User: The target is an IS200/IS605 family transposase from Bacteroidota.

Target sequence: MPNTYTQIYLHFVFAVKYREAVIKPEWEDRLHRYITGIVQGNGHKLLAVNSASDHTHLLVGFDTRQTIADLMRLVKGDSAEFVNKEKLTIGKFQWQEGYGAFSHSRS

Starting binder: DSSEFQIKLLKEGGPEAIEAFEAFLKDAKENPKDYDKKDIKKAKKTLKKMKKAMKKGDLKKASKLNAKMLYLMMKSRKNRR

In silico complex, binder last:
């Protein structure tokens, strides 16, 4: 095998709709576990996850057999459904439309 | 925080996370105008501490530093258009 090896690492950032500060330490772990299940169930590797009160970021070892857009649709959609089903917020929980995706390799 | 879960992530992906963080710091060194200098200095120290904690098997400390590195990666970026 060559000594040089290219791995795709992506940093994703997505915010709560209206930038509401609703992600609480009391259930943050449950959110992170749920997101991790989605990411790894789709064949990627979750390397780090963290939240502030109004956004979440992921560091992912990314598998190119899925598009970035499809992964983010699943992550954001299914995790918002989880938060609402478990009633982790007082009102309806929504992610803001869109996401940031950044590579840490430069060509 | 949820130290048990964060420790599991670190056990499964810690070396790859360190590779990604090192690539980030290399990009910052090569493109300093894209990053806040103070935040990069803190990120360098944080990664050094994370590597030491992993060598010592202090996975609780290492997992906190892993999350801090992710935060610093975002915080250090200047707006890019």
């Amino acid at each position: 095998m060559p000594n040089t090896y290219t791995q795709i690492y992506l940093h994703f950032v997505f915010a709560v709709k209206y930038r509401e500060a609703v992600i609480k330490p009391e259930w943050e772990d449950r959110l992170h576990r749920y997101i991790t299940g989605i990411v790894q169930g789709n064949g990627h590797k979750l390397l780090a996850v963290n939240s502030a009160s109004d956004h979440t970021h992921l560091l992912v070892g990314f598998d190119t057999r899925q598009t970035i857009a499809d992964l983010m649709r699943l992550v954001k959609g299914d995790s918002a459904e989880f938060v609402n089903k478990e009633k982790l917020t007082i009102g309806k929980f929504q992610w803001q439309e869109g996401y940031g995706a950044f590579s840490h390799s430069r060509s | 925080d949820s130290s048990e879960f964060q420790i599991k992530l670190l056990k499964e992906g810690g070396p790859e996370a360190i590779e990604a963080f090192e690539a980030f710091l290399k990009d910052a060194k090569e493109n300093p105008k894209d990053y806040d200098k103070k935040d990069i200095k803190k990120a360098k120290k944080t990664l050094k501490k994370m590597k030491k904690a992993m060598k010592k098997g202090d996975l609780k400390k290492a997992s906190k530093l892993n999350a801090k590195m992710l935060y610093l990666m975002m915080k250090s970026r200047k707006n890019r258009r």

Expert: Every structure and outcome discussed here is computed, not measured.

User: Step 1 changes the binder's Glu4 to Gln and Ala20 to Asp. In helix 1, Glu4 grazes target Arg33, and Ala20 rests against target Tyr9 and Leu59. What happens?

Expert: The modelled interaction gets much weaker, with no reliable pose, so both mutations are dropped. Burying a charge against Leu59 is probably costly, though Gln4 may contribute.

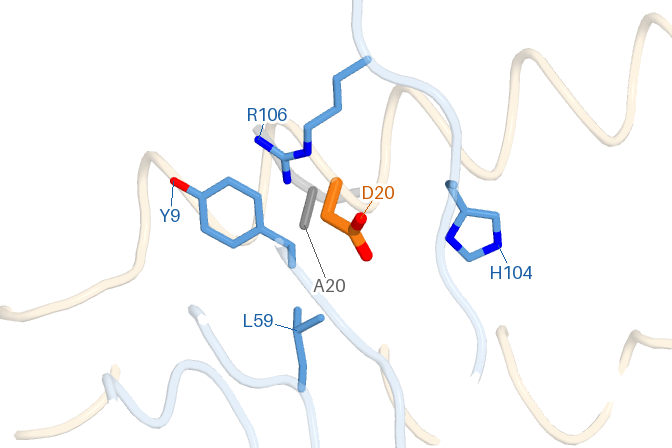
Ala20 to Asp near Tyr9, Leu59, His104 and Arg106, with the old side chain gray, the new one orange and target residues blue. Only one of the repeated predictions is pictured each time, with dashes for its possible hydrogen bonds; the description keeps to bonds found in a majority of the models.

User: Step 2 tries Phe5 to Trp and Glu19 to Pro. Phe5 lies against His32, Arg33 and Thr36 on a target helix, while Glu19 hydrogen-bonds to target Tyr9.

Expert: This pair weakens the modelled interaction and is discarded. Trp5 misses His32, and Pro19 loses the hydrogen bond. Proline may also distort helix 1.

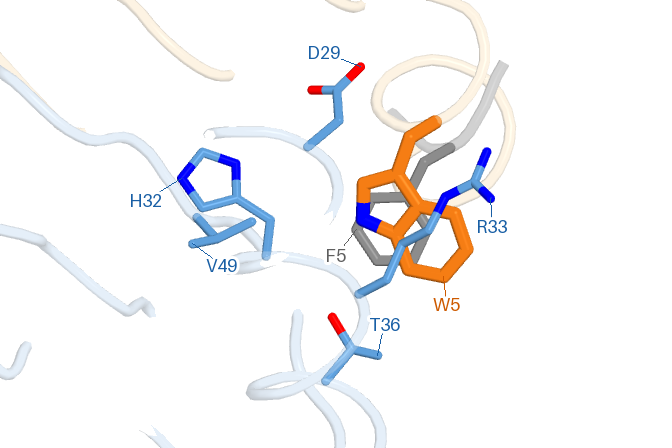
Phe5 to Trp beside target Asp29, His32, Arg33 and Thr36.

User: Step 3 is Glu12 to His, where the binder's backbone hydrogen-bonds to target Lys45. Does it matter?

Expert: The modelled interaction is about the same, so Glu12 stays. The bond survives, presumably because it doesn't need the side chain.

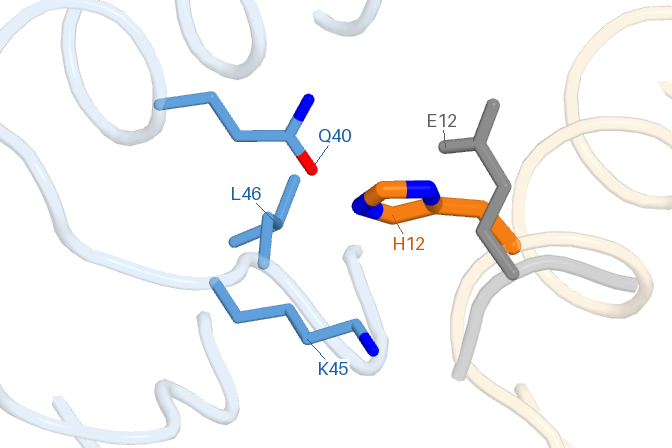
Glu12 to His near target Gln40, Lys45 and Leu46.

User: Step 4 combines Phe5 to Lys, against the target helix, with Leu70 to Gly. From helix 3, Leu70 touches target His11, Ala48, Val49, His57 and Leu59.

Expert: The modelled interaction weakens sharply and no trustworthy pose emerges, so neither is kept. Glycine probably leaves a cavity, and lysine brings a like charge toward Arg33. Either could be responsible.

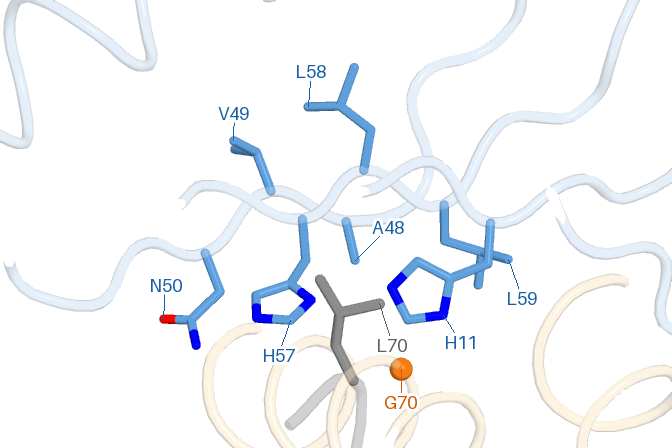
Leu70 to Gly among target His11, Ala48, Val49, His57 and Leu59.

User: What about step 5, Phe5 to Tyr with Glu16 to Phe? Besides Phe5's helix contacts, this involves Glu16's salt bridge to target Lys45 and its packing against Tyr9 and Leu47.

Expert: A far weaker modelled interaction, without a dependable pose, rules the pair out. Phenylalanine cannot form that salt bridge, and tyrosine's hydroxyl may fit poorly, but their effects can't be separated.

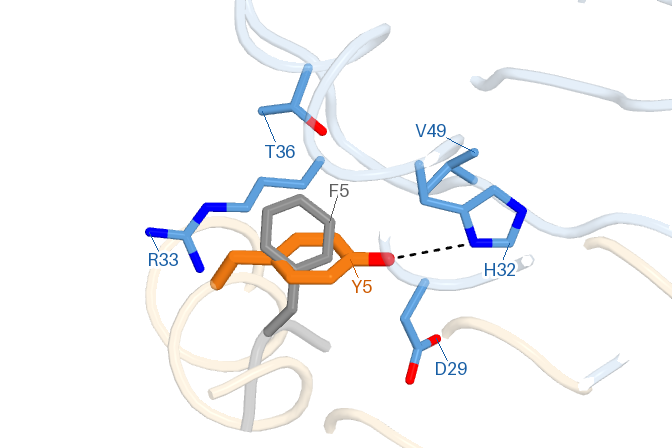
Phe5 to Tyr beside target His32, Arg33 and Thr36.

User: Step 6 makes Glu4 to Asp and Ala17 to Gly. Glu4 only brushes target Arg33, as Ala17 does Leu47 and Leu59.

Expert: The modelled interaction gets much weaker, the pose becomes uncertain, and both are rejected. Such light contacts don't explain this. Both new residues favor helices less, so helix 1 may suffer.

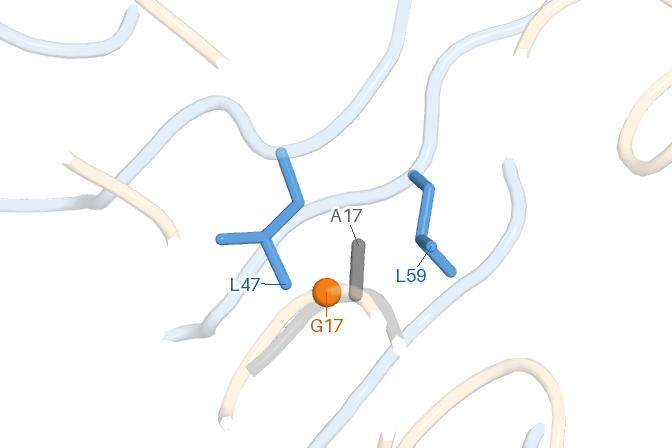
Ala17 to Gly near target Leu47 and Leu59, with the variant overlaid on the earlier design's pose.

User: Step 7 pairs Gly13 to Tyr with Tyr71 to Ser. Gly13 skims target Lys45 and Leu47, and Tyr71 skims Asn50 and His57.

Expert: There is little change in the modelled interaction, and the starting binder remains the best design so far. Tyr13 settles against Lys45 and Leu47, and Ser71 hydrogen-bonds to Asn50, but binder Glu12 loses its backbone bond. Gains and losses may cancel.

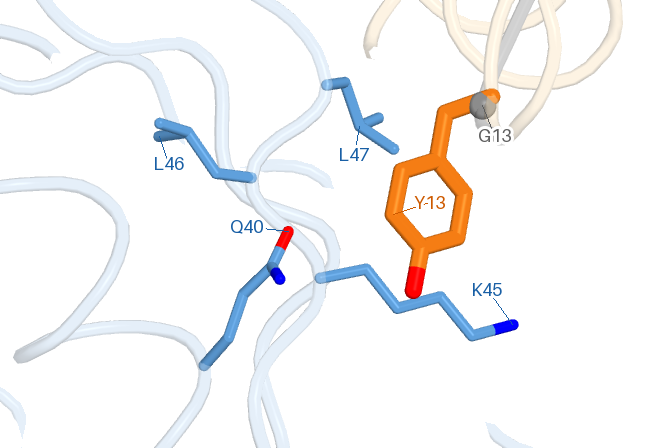
Gly13 to Tyr near target Lys45, Leu46 and Leu47.

User: Step 8 is Leu70 to Met alone, at the position touching target His11, Ala48, Val49, His57 and Leu59.

Expert: The modelled interaction gets stronger, making this the best design so far. Met70 gives up His11 and Val49, keeps the others and reaches Leu58. Its flexible, unbranched side chain probably fits these strands better.

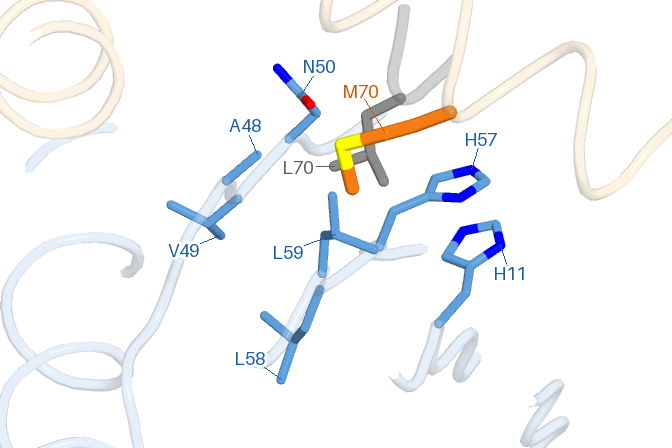
Leu70 to Met among target His11, Ala48, His57, Leu58 and Leu59.

User: In step 9, Phe24 to Leu alters a helix 1 residue that leans on target His104. How does it fare?

Expert: The modelled interaction weakens, so Phe24 stays. Leucine still touches His104, but a flat aromatic ring likely suits the histidine better.

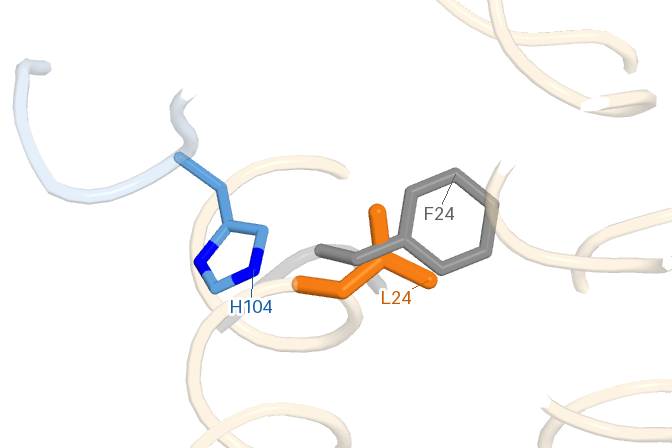
Phe24 to Leu beside target His104.

User: Step 10 brings Glu19 to Trp and Met73 to Tyr. Glu19 hydrogen-bonds to target Tyr9, and Met73, in helix 3, contacts target His11 and His104.

Expert: Together they make the modelled interaction far weaker, leaving no credible pose, and are dropped. Either bulky ring could crowd the interface, and Glu19's carboxylate is lost too.

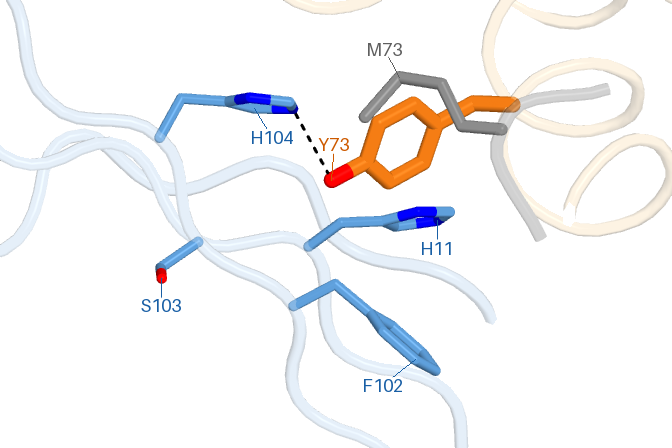
Met73 to Tyr near target His11, Phe102 and His104.

User: Step 11 is Ala67 to Lys with Arg77 to Tyr. Ala67 hardly reaches target Asn50, and Arg77, in the loop after helix 3, currently rests on target Phe102.

Expert: The modelled interaction strengthens, and both join Met70 in the best design so far. Lys67 lies against Asn50. Tyr77 hydrogen-bonds to His11 and His104 while packing against His11 and Phe102, and binder Asp34 gains a salt bridge to target Arg106. A ring with a hydroxyl seems suited to this aromatic, polar patch, though neither mutation is tested alone.

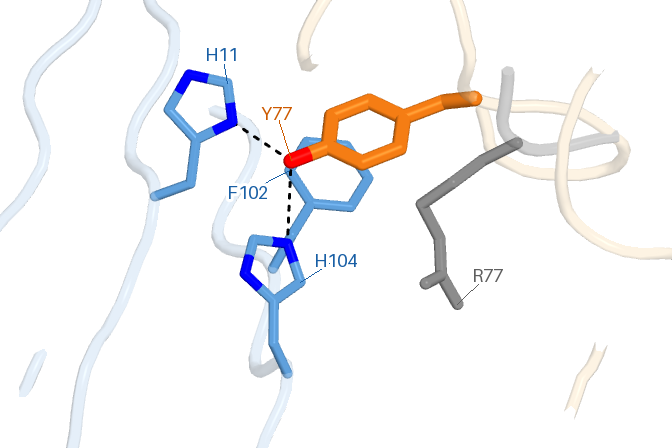
Arg77 to Tyr among target His11, Phe102 and His104.

User: Step 12 tries Asp27 to Pro and Met74 to Lys. Asp27 touches target His104 and forms a salt bridge with Arg106. Met74 nestles among target His11, Val13, His55 and His57.

Expert: The result is a much weaker modelled interaction, and neither is retained. The pose shifts, both Asp27's and Asp34's bridges to Arg106 vanish, and Lys74 holds only Val13 and His55. A proline in helix 1 and a partly buried charge are both plausible causes.

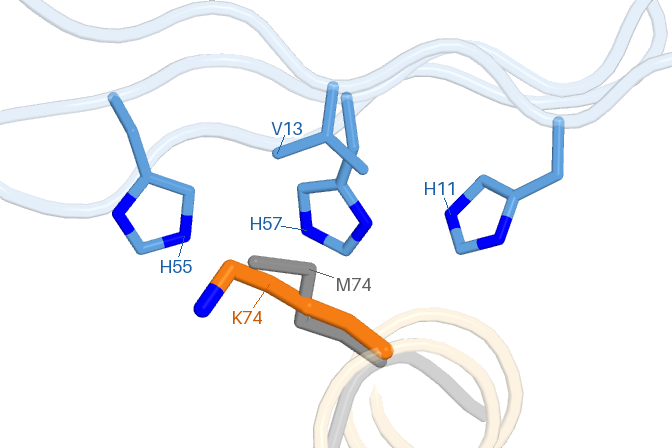
Met74 to Lys near target His11, Val13, His55 and His57.

User: Step 13 is Phe21 to Trp, a helix 1 position in contact with target Leu59.

Expert: The modelled interaction gets far weaker, so Phe21 remains. Trp21 still meets Leu59, but binder Tyr77 loses His11, and binder Ser3 loses its hydrogen bond to target Asp29. The larger ring may nudge the binder out of place.

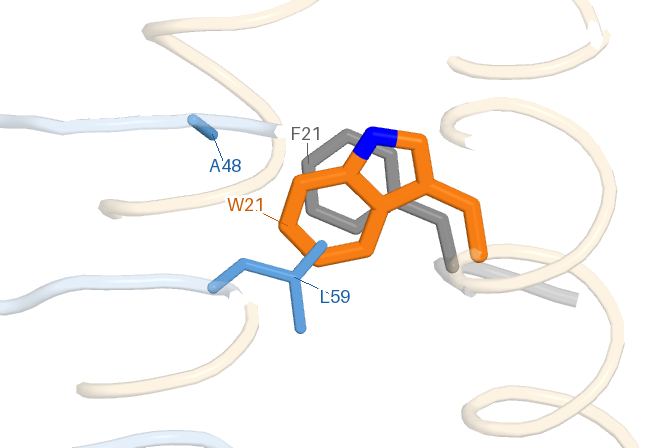
Phe21 to Trp near target Ala48 and Leu59.

User: And step 14, Tyr35 to Glu? This binder loop residue makes only glancing contact with target His104 and Arg106.

Expert: It greatly weakens the modelled interaction and is discarded. Glu35 finds no lasting target contact, and binder Asp27 and Asn31 come away from Arg106. Perhaps the tyrosine supports this part of the binder.

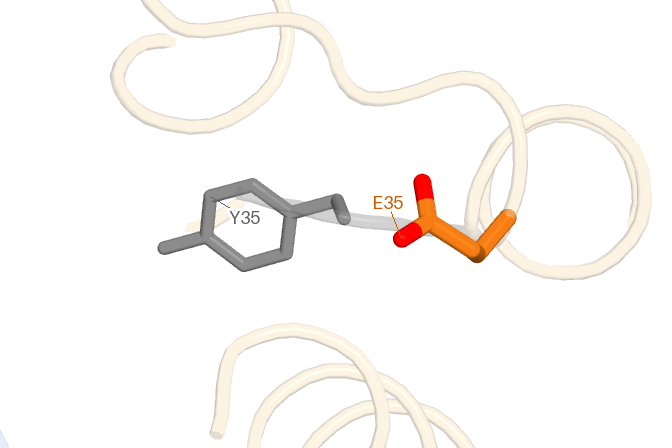
Tyr35 to Glu, with the old binder overlaid on the new pose and no target residue close enough to show.

User: Step 15 combines Phe21 to Trp, against target Leu59, with Arg80 to Tyr. Arg80, in the binder's tail, touches target Phe102 and sits near the like-charged Arg106.

Expert: The modelled interaction is much weaker here, and both are dropped. Tyr80 contacts Val13 and Phe102, but binder Asp27, Asn31 and Asp34 lose contacts with Arg106. Trp21 alone already causes a large loss, so Tyr80's own effect is unclear.

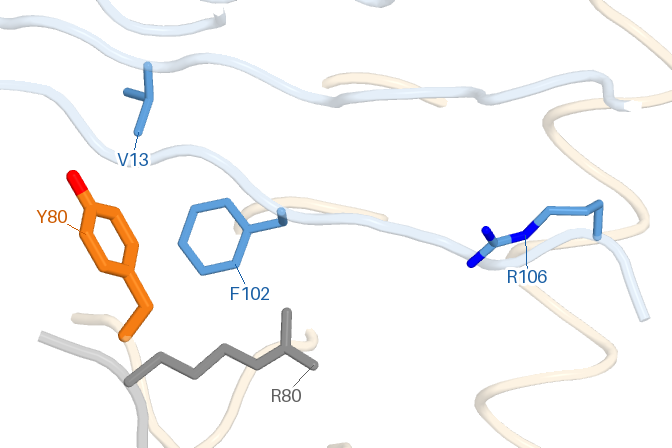
Arg80 to Tyr near target Val13, Phe102 and Arg106.

User: Step 16 makes Gly13 to Leu and Met74 to Leu. Gly13 just brushes target Leu47, while Met74 contacts target His11, Val13, His55 and His57.

Expert: A stronger modelled interaction makes this the best design so far. Leu74 keeps methionine's partners, and Leu13 and binder Ala17 now press against Leu47. Added hydrophobic contact or a steadier helix may help, but Tyr13 also reached Leu47 in step 7 without a net gain, and the credit can't be divided.

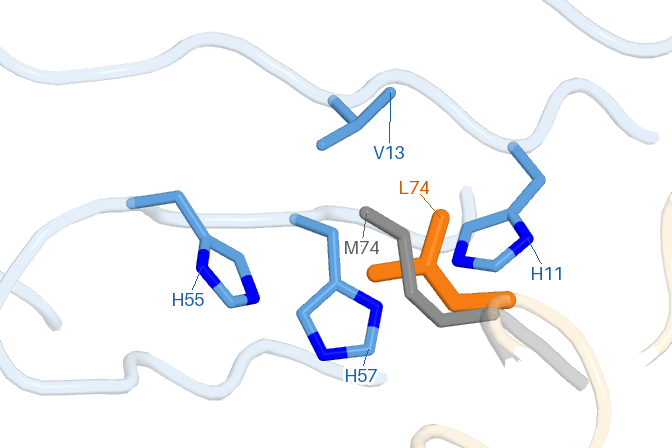
Met74 to Leu among target His11, Val13, His55 and His57.

User: Step 17 is Phe5 to Gln with Leu74 to Thr. Phe5 covers target His32, Arg33 and Thr36, and Leu74 sits among His11, Val13, His55 and His57.

Expert: The modelled interaction weakens greatly, so neither is kept. Gln5 preserves the helix contacts and adds hydrogen bonds to Thr36 and, through the backbone, Asp29. Thr74 scarcely reaches the target, and binder Tyr77 loses His11. The new polar bonds probably can't replace the lost hydrophobic packing.

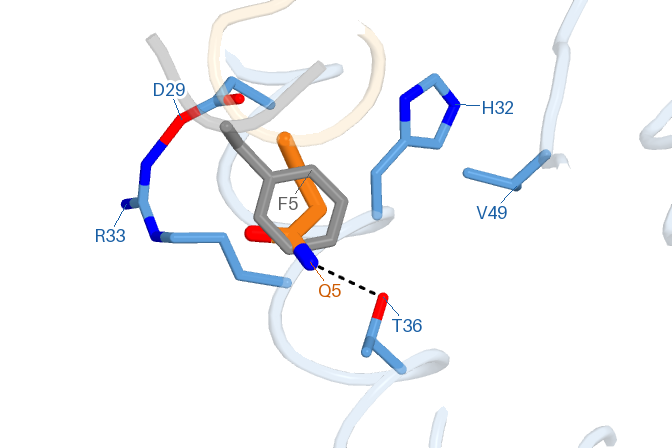
Phe5 to Gln beside target Asp29, His32, Arg33 and Thr36.

User: Which design is best overall?

Expert: The one from step 16, carrying Gly13 to Leu, Ala67 to Lys, Leu70 to Met, Met74 to Leu and Arg77 to Tyr. Its modelled interaction is far stronger than the starting binder's, and its interface is confidently predicted.

Final binder: DSSEFQIKLLKELGPEAIEAFEAFLKDAKENPKDYDKKDIKKAKKTLKKMKKAMKKGDLKKASKLNKKMMYLMLKSYKNRR

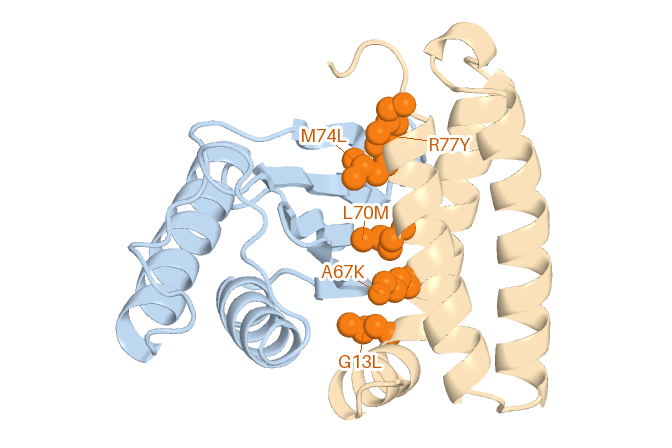
The final complex, with the target pale blue, the binder pale orange and the side chains that differ from the start as orange spheres.

User: So what does this target want from a binder?

Expert: The predictions favor well-fitted hydrophobic side chains across the target's strands. On the binder, that means Met70 against target Ala48 and His57 to Leu59, Phe21 against Leu59, and Phe24 against His104. Binder Tyr35 is worth keeping despite its light contacts.

Evidence from paired mutations is less certain. It favors binder Leu13 against target Leu47, Lys67 against Asn50, Leu74 among Val13 and the nearby histidines, and Tyr77 bonding to His11 and His104. It also supports keeping binder Phe5 on the target helix, a small Ala20, and the acidic Glu16 and Glu19 near target Lys45, Tyr9 and Arg106.

The predictions disfavor a larger ring at binder position 21, leucine at 24 and glutamate at 35. More tentatively, they argue against new prolines or glycines in the helices, and against charged or small polar residues at packed positions such as 20 and 74.